The target is a DUF721 domain-containing protein from Gammaproteobacteria, possibly just one domain of the full protein. Its binding site combines a helical stretch with neighbouring strands and a loop, and the binder was a 77-residue minibinder. Everything here comes from scoring predicted structures, so neither the structures nor the outcomes were measured.

Target sequence: MRNNSGLTPINYCFDSKDNNLPRILKHAAYLRELDRKFQSKLPLALRGLCSIANIRENLLVVICYSQLEASKVRMHSRVILQIIQQDFKITAKKLKIIIESS

Starting binder: SLERLARFLETPEFRRMAAEAARRYLSDEEEDPEAAEALARARSGLELLEALVFISGFGGSPQFTRMLEIGMREAPQ

The predicted pose of the binder on its target:
């Protein structure tokens, strides 16, 4: 069963000392591979407009590199969430868009 | 090695990168109080990286890749 256990909740925060860095790197590598597969499932019109930045309980976070791309991704959020649910079996009910510009 | 990366996490350079990543994540109109609280509670560089990677989008970002490159500048052979 998946929950927020990947990060210690506020009241349980102590020195994370065991193998936390390897666990963090493994999660990042997982996200990179997930994004690669996700791009191949997107409709051509949406491909390349965003990258998966994170998946958290019921939340998909993506990165876009312009307001124009973010607007288009936001307009198609339902399709994006359906693909994540149907093709990757990941429950995500909301989409959050981070815009990274220089 | 992981030890070099761990030391990088305690540098001001990492702290600046982390603060910018947190700011970008939290500036969106959709509030994320869980993320805001987790980022505020993080005390060490490792705790901050953990919060950024598991709650925000830093782990999937080019900035994370750049952080790894910087922290591994004297990469083990």
């Amino acid at each position: 069963m998946r929950n927020n256990s990947g990060l210690t909740p506020i009241n349980y925060c102590f020195d994370s000392k065991d193998n936390n860095l390897p666990r963090i790197l493994k999660h990042a590598a997982y996200l990179r591979e997930l994004d690669r597969k996700f791009q191949s499932k997107l409709p051509l019109a949406l491909r390349g407009l965003c990258s998966i930045a994170n998946i958290r309980e019921n939340l998909l976070v993506v990165i876009c590199y312009s307001q124009l791309e973010a607007s288009k991704v936001r307009m198609h959020s339902r399709v994006i969430l359906q693909i994540i649910q149907q093709d990757f079996k990941i429950t995500a009910k909301k989409l959050k868009i981070i815009i990274e510009s220089s | 090695s992981l030890e070099r990366l761990a030391r990088f996490l305690e540098t001001p350079e990492f702290r600046r990168m982390a603060a910018e990543a947190a700011r970008r994540y939290l500036s969106d109109e959709e509030e994320d109080p869980e993320a805001a609280e987790a980022l505020a509670r993080a005390r060490s560089g490792l705790e901050l990286l953990e919060a950024l990677v598991f709650i925000s989008g830093f782990g999937g970002s080019p900035q994370f890749t750049r952080m790894l490159e910087i922290g591994m500048r004297e990469a083990p052979q």

The first variant was L46T, in the binder's fourth helix, where the leucine rested against the target's Leu21. Predicted binding deteriorated relative to the starting design. Threonine only grazed Leu21 and its neighbours, so the shorter, more polar side chain probably covered that greasy spot less well in this setting.

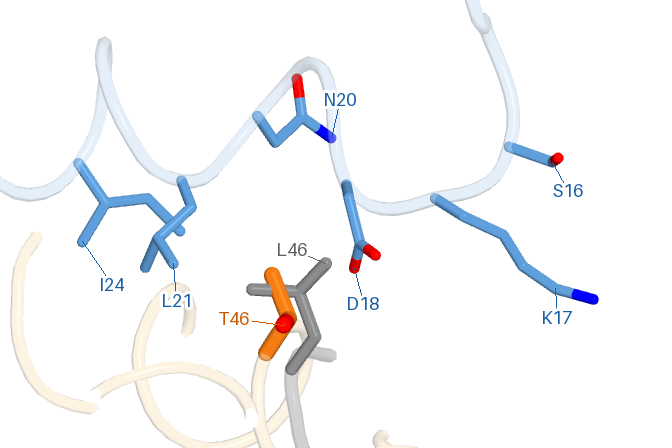
L46T beside target Asn20, Leu21 and Ile24, with the old side chain gray, the new one orange and target residues blue. These views use one predicted model apiece and draw its polar contacts as dashes; the discussion ignores those that don't recur across predictions.

Next came L5M, A35L, R41A and G57R. The binder's Leu5 had packed against target Leu21 and Leu25, Ala35 and Gly57 had made only glancing contact, and Arg41 nothing steady. This binder was expected to attach far less firmly. No reliable pose emerged. Arginine may have crowded the target's strands at binder position 57, but no change was tested alone.

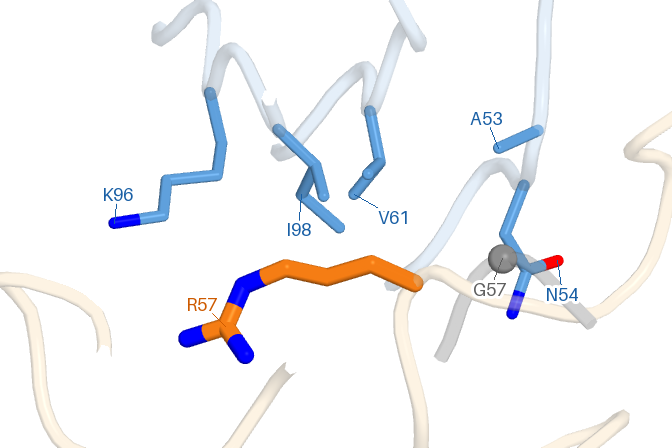
G57R with target Ala53, Asn54 and Ile98.

D32E, E37A, R41A and P76A followed. Of these, only the binder's Asp32 had a steady partner, forming a salt bridge with target Arg56. The complex was predicted to be far less tight than the starting one. Again the pose was uncertain, leaving no contacts to explain the result.

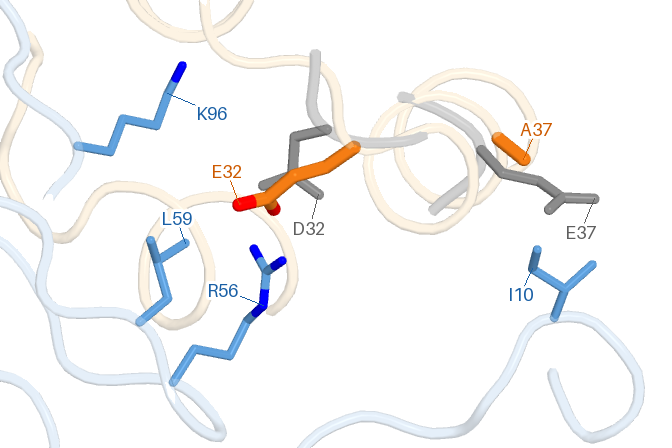
D32E and E37A, laid onto the earlier design's pose, with target Arg56 and Lys96.

L5V shortened the first-helix leucine that touched target Leu21 and Leu25. Predicted binding improved greatly, and this became the best design so far. Valine kept Leu21 and gave up Leu25. A compact hydrophobic side chain may let the helix settle better, though the contacts alone don't account for the gain.

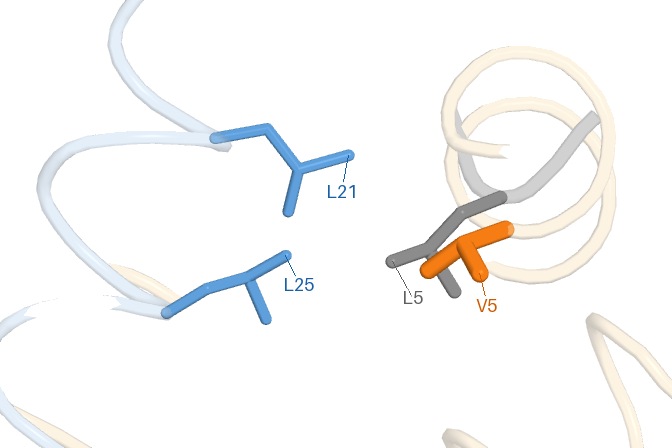
L5V with target Leu21 and Leu25.

On that background, F54Y added a hydroxyl to a fourth-helix ring that lay against target Arg23, Ile24 and His27, while its backbone hydrogen-bonded to Asn54. The binder was modelled as holding far less firmly. Tyrosine retained only the His27 packing, suggesting that this snug site had no room for a polar tip.

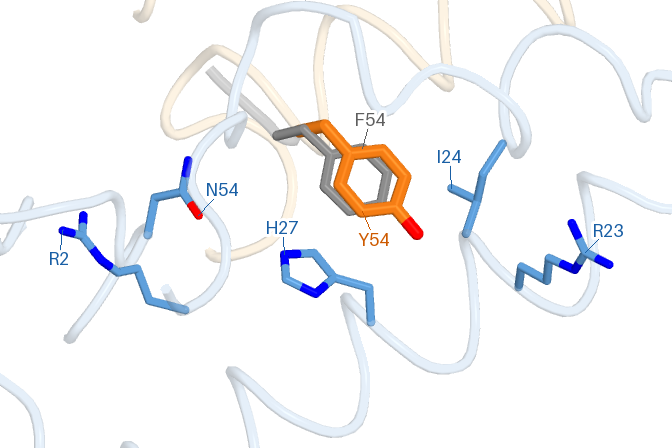
F54Y with target Arg23, Ile24, His27 and Asn54.

S56G removed the side chain of a binder loop serine that made a backbone hydrogen bond with target Asn54. The computed complex was much weaker than the best design so far. The bond disappeared, as did contacts from binder Tyr25 to target Val61 and Lys96. Glycine may have left this version of the loop too flexible.

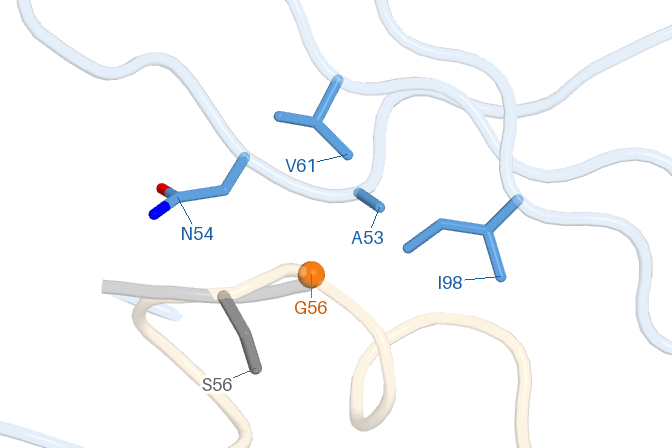
S56G with target Ala53, Asn54, Val61 and Ile98.

The next variant combined L46T, I55Y, S56G and Q63M. Binder Leu46 had packed on target Asn20 and Leu21, Ile55 and Ser56 had made backbone hydrogen bonds to Arg56 and Asn54 respectively, and Gln63 had brushed Glu100. Predicted binding improved, and all four joined L5V in the best design so far.

Binder positions 46, 55 and 56 kept those contacts, while Met63 had no steady partner. Elsewhere, binder Leu9 reached target Leu21, and binder Tyr25 traded Val61, Lys96 and Arg56 for packing on Ile63 and a hydrogen bond to Glu100. That rearrangement may explain the gain, but no single change can take credit. L46T and S56G had each hurt alone, so context evidently mattered.

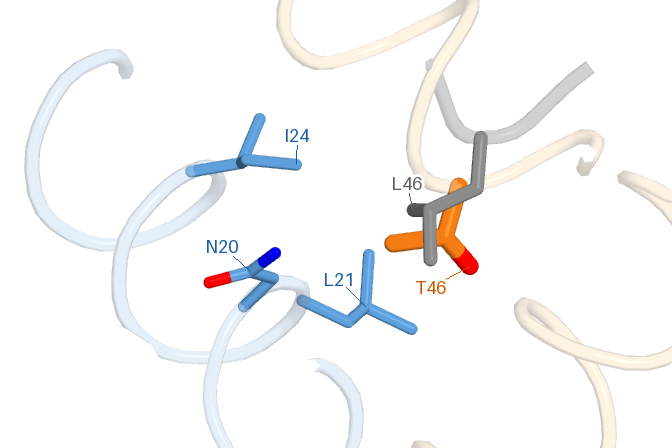
L46T with target Asn20, Leu21 and Ile24.

Y25V replaced the binder's second-helix tyrosine, which now lay across target Ile63, Ile98 and Glu100 and hydrogen-bonded to the last. The binder was expected to attach much less firmly. Valine made only a backbone hydrogen bond to target Lys96, and was presumably too short to cover the strand surface.

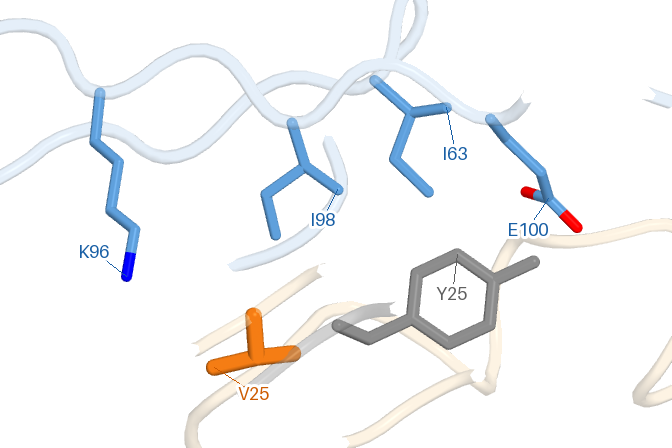
Y25V with target Ile63, Lys96, Ile98 and Glu100.

Y25W put a larger ring in place of that same tyrosine. The predicted complex was far less tight than the best design so far. Tryptophan lay on target Val61, Lys96 and Ile98 but missed Ile63 and Glu100. Bulk apparently could not substitute for tyrosine's shape and well-placed hydroxyl.

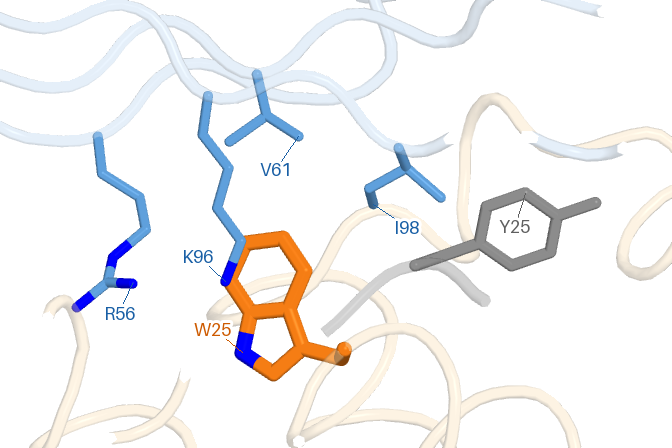
Y25W with target Val61, Lys96 and Ile98, the old binder laid onto the new pose.

L68M altered a fifth-helix leucine that only skimmed target Leu25. Predicted binding stayed about the same, and the change was not kept. Methionine did pack on Leu25, but this peripheral contact seemed to add little.

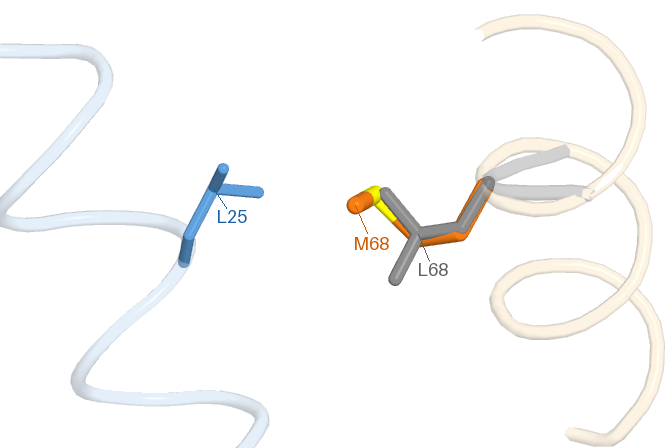
L68M with target Leu25.

E47R, V53I, G56A and T65R came together. Binder Glu47 had no steady contact, Val53 packed on target Ile24, both Val53 and Gly56 made backbone hydrogen bonds to Asn54, and Thr65 hydrogen-bonded to Arg32. The binder was predicted to grip far less firmly. Isoleucine reached target Ala28, but both Asn54 bonds vanished and binder Arg65 sat close to target Arg32. Disturbed backbone pairing and like-charge repulsion were both plausible causes.

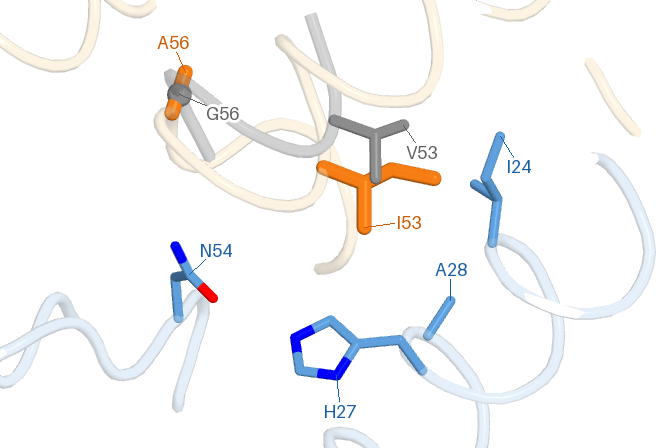
V53I and G56A with target Ile24, His27, Ala28 and Asn54.

Then came Y25R, D32T, T46V and E50H. Binder Tyr25 had sat on the strands, Asp32 had paired with target Arg56, Thr46 had touched Asn20 and Leu21, and Glu50 had engaged Asn20, Arg23 and Ile24. The modelled complex was much weaker. Binder Arg25 formed a salt bridge with target Glu100, but the pose shifted and the bridges from binder positions 32 and 50 were gone. Removing two acids that faced arginines probably contributed.

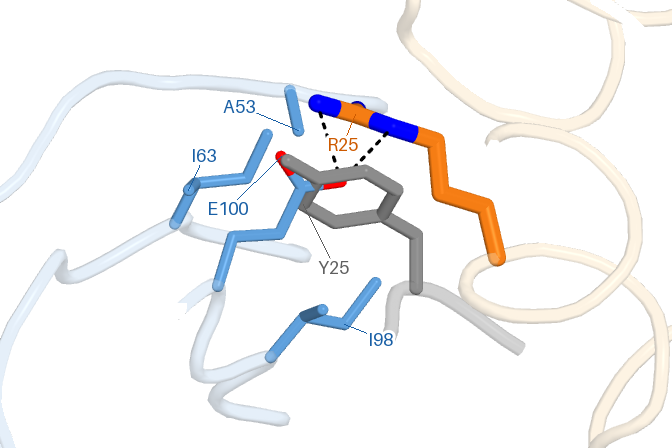
Y25R with target Ile63, Ile98 and Glu100.

G71A added a methyl group in the binder's fifth helix, at a position with no steady target contact. Predicted binding was essentially unchanged, and glycine stayed. Alanine found no partner either, as would be expected away from the interface.

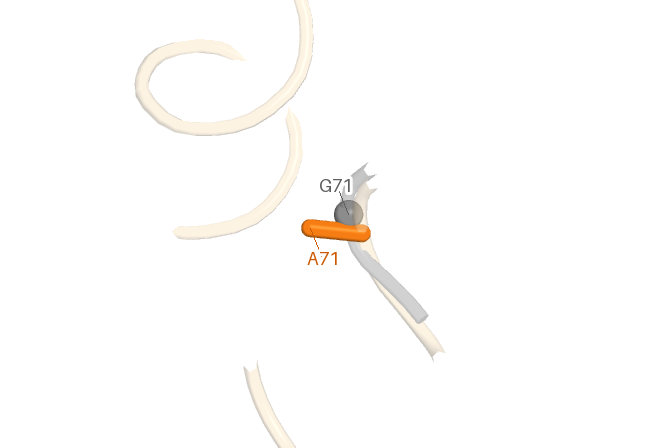
G71A, with no target residue close enough to be drawn.

Y25L, E31K, G59D and F64E altered the binder's strand-covering tyrosine, a glutamate paired with target Lys96, a loosely contacting loop glycine, and a phenylalanine lying on target Leu25 and Ala28. The binder was expected to attach less firmly. In a shifted pose, binder Asp59 packed on target Ala28, Leu31 and Ala53, but Leu25 on the binder missed target Ile63 and Glu100, and binder Lys31 had no partner. Losing two aromatic rings and reversing a charge likely outweighed the new packing.

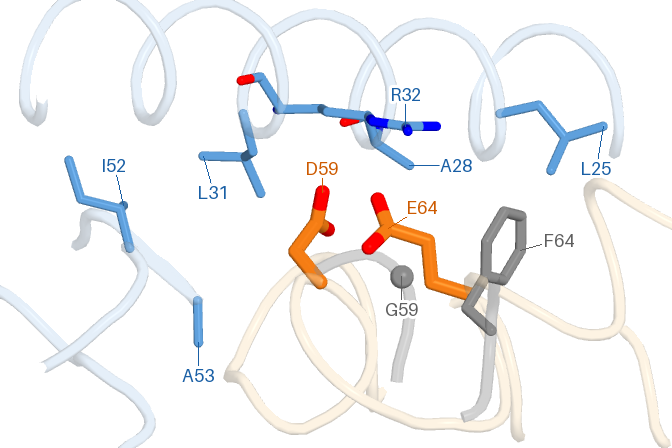
G59D and F64E with target Leu25, Ala28, Leu31 and Arg32.

L2Q, E34V, E50A and F64W were tried next. Binder Leu2 had touched target Leu21, Glu34 and Glu50 had formed salt bridges with Arg56 and Arg23 respectively, and Phe64 had covered Leu25 and Ala28. The computed complex was far looser than the best design so far. The pose moved, both bridges were lost, and tryptophan found no steady contact. This again suggested a role for the acids, without isolating it.

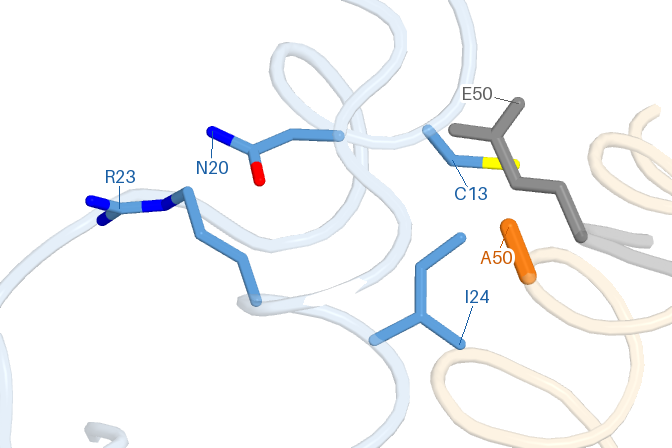
E50A with target Asn20, Arg23 and Ile24.

L2A trimmed the binder's N-terminal leucine, which packed on target Leu21. Predicted binding held roughly level, and the change was not carried forward. Alanine hardly reached Leu21, but binder Val5, Leu9 and Thr46 probably covered it well enough.

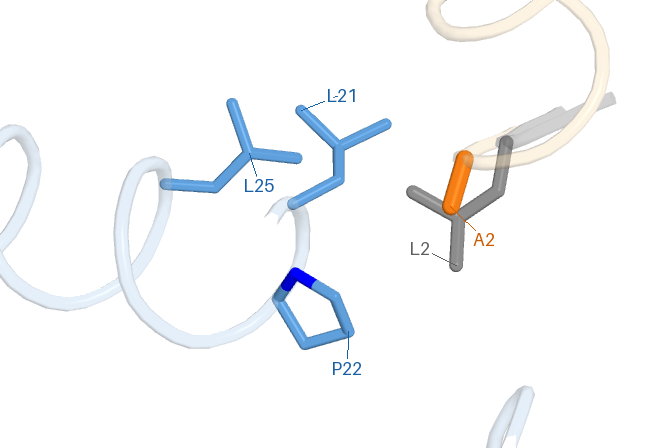
L2A with target Leu21, Pro22 and Leu25.

Another variant combined Y25L, Y55F, G59S and F64E. Binder Tyr25 and Phe64 had covered the target's strands and helical face respectively, Tyr55 had made a backbone hydrogen bond to Arg56, and Gly59 had touched only lightly. The binder was modelled as holding less firmly. The pose shifted, with binder Phe55 keeping its bond and binder Glu64 forming a salt bridge with target Arg32. That bridge apparently could not make up for the lost aromatic packing.

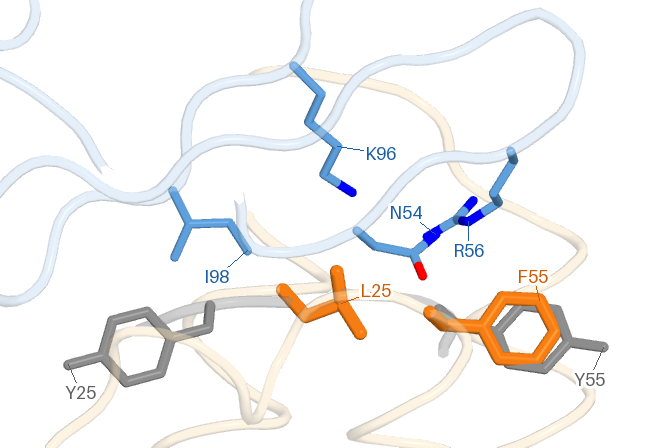
Y25L and Y55F with target Arg56, Lys96 and Ile98, the old binder laid onto the new pose.

D32E, E47H, V53A and L68F changed the binder's aspartate paired with target Arg56, a glutamate without steady contacts, the valine on target Ile24, and the leucine near target Leu25. The predicted complex was much less tight. Binder Glu32 bridged both Arg56 and Lys96 on the target, but alanine no longer packed on Ile24, the pose shifted, and binder Tyr25 left target Ile63 and Glu100. Those losses probably outweighed the extra bridge.

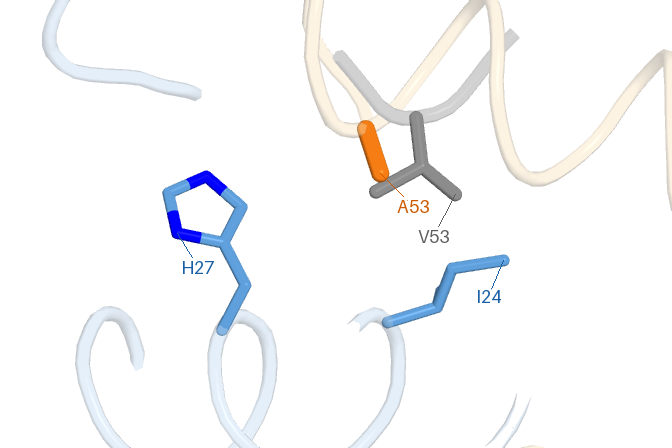
V53A with target Ile24 and His27.

The best design overall carried L5V, L46T, I55Y, S56G and Q63M. It was predicted to bind far better than the start, with a confidently modelled interface.

Final binder: SLERVARFLETPEFRRMAAEAARRYLSDEEEDPEAAEALARARSGTELLEALVFYGGFGGSPMFTRMLEIGMREAPQ

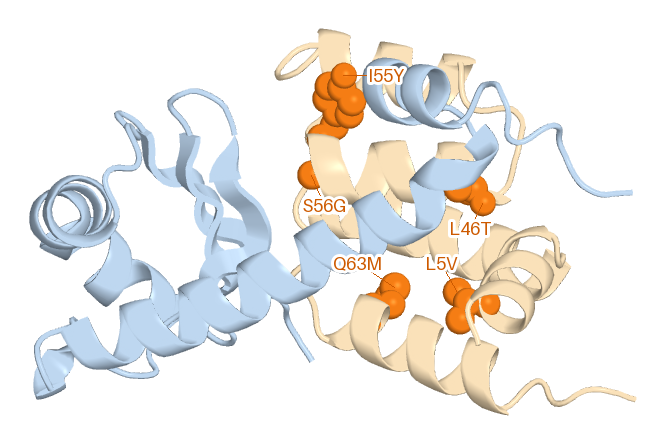
The final complex, with the target pale blue, the binder pale orange and side chains that differ from the start as orange spheres.

For this target, the predictions favor hydrophobic cover of the helical stretch, with a compact valine at binder position 5 against target Leu21 and phenylalanine at binder position 54 against Arg23, Ile24 and His27. On the strands, they favor tyrosine at binder position 25, covering target Ile63 and Ile98 and hydrogen-bonding to Glu100. The binder's backbone around positions 53 to 60 should keep its hydrogen bonds to target Ala53, Asn54 and Arg56.

Evidence from combined changes, which is less certain, supports keeping binder Val53 and Phe64, along with acids at binder positions 31, 32, 34 and 50 facing target Lys96, Arg56 and Arg23. Binder positions 2, 68 and 71 tolerated the changes tried alone. The predictions argue against a hydroxyl on the ring at binder position 54, a smaller or bulkier replacement for binder Tyr25 and, more tentatively, positive charge beside target Arg32 or Lys96.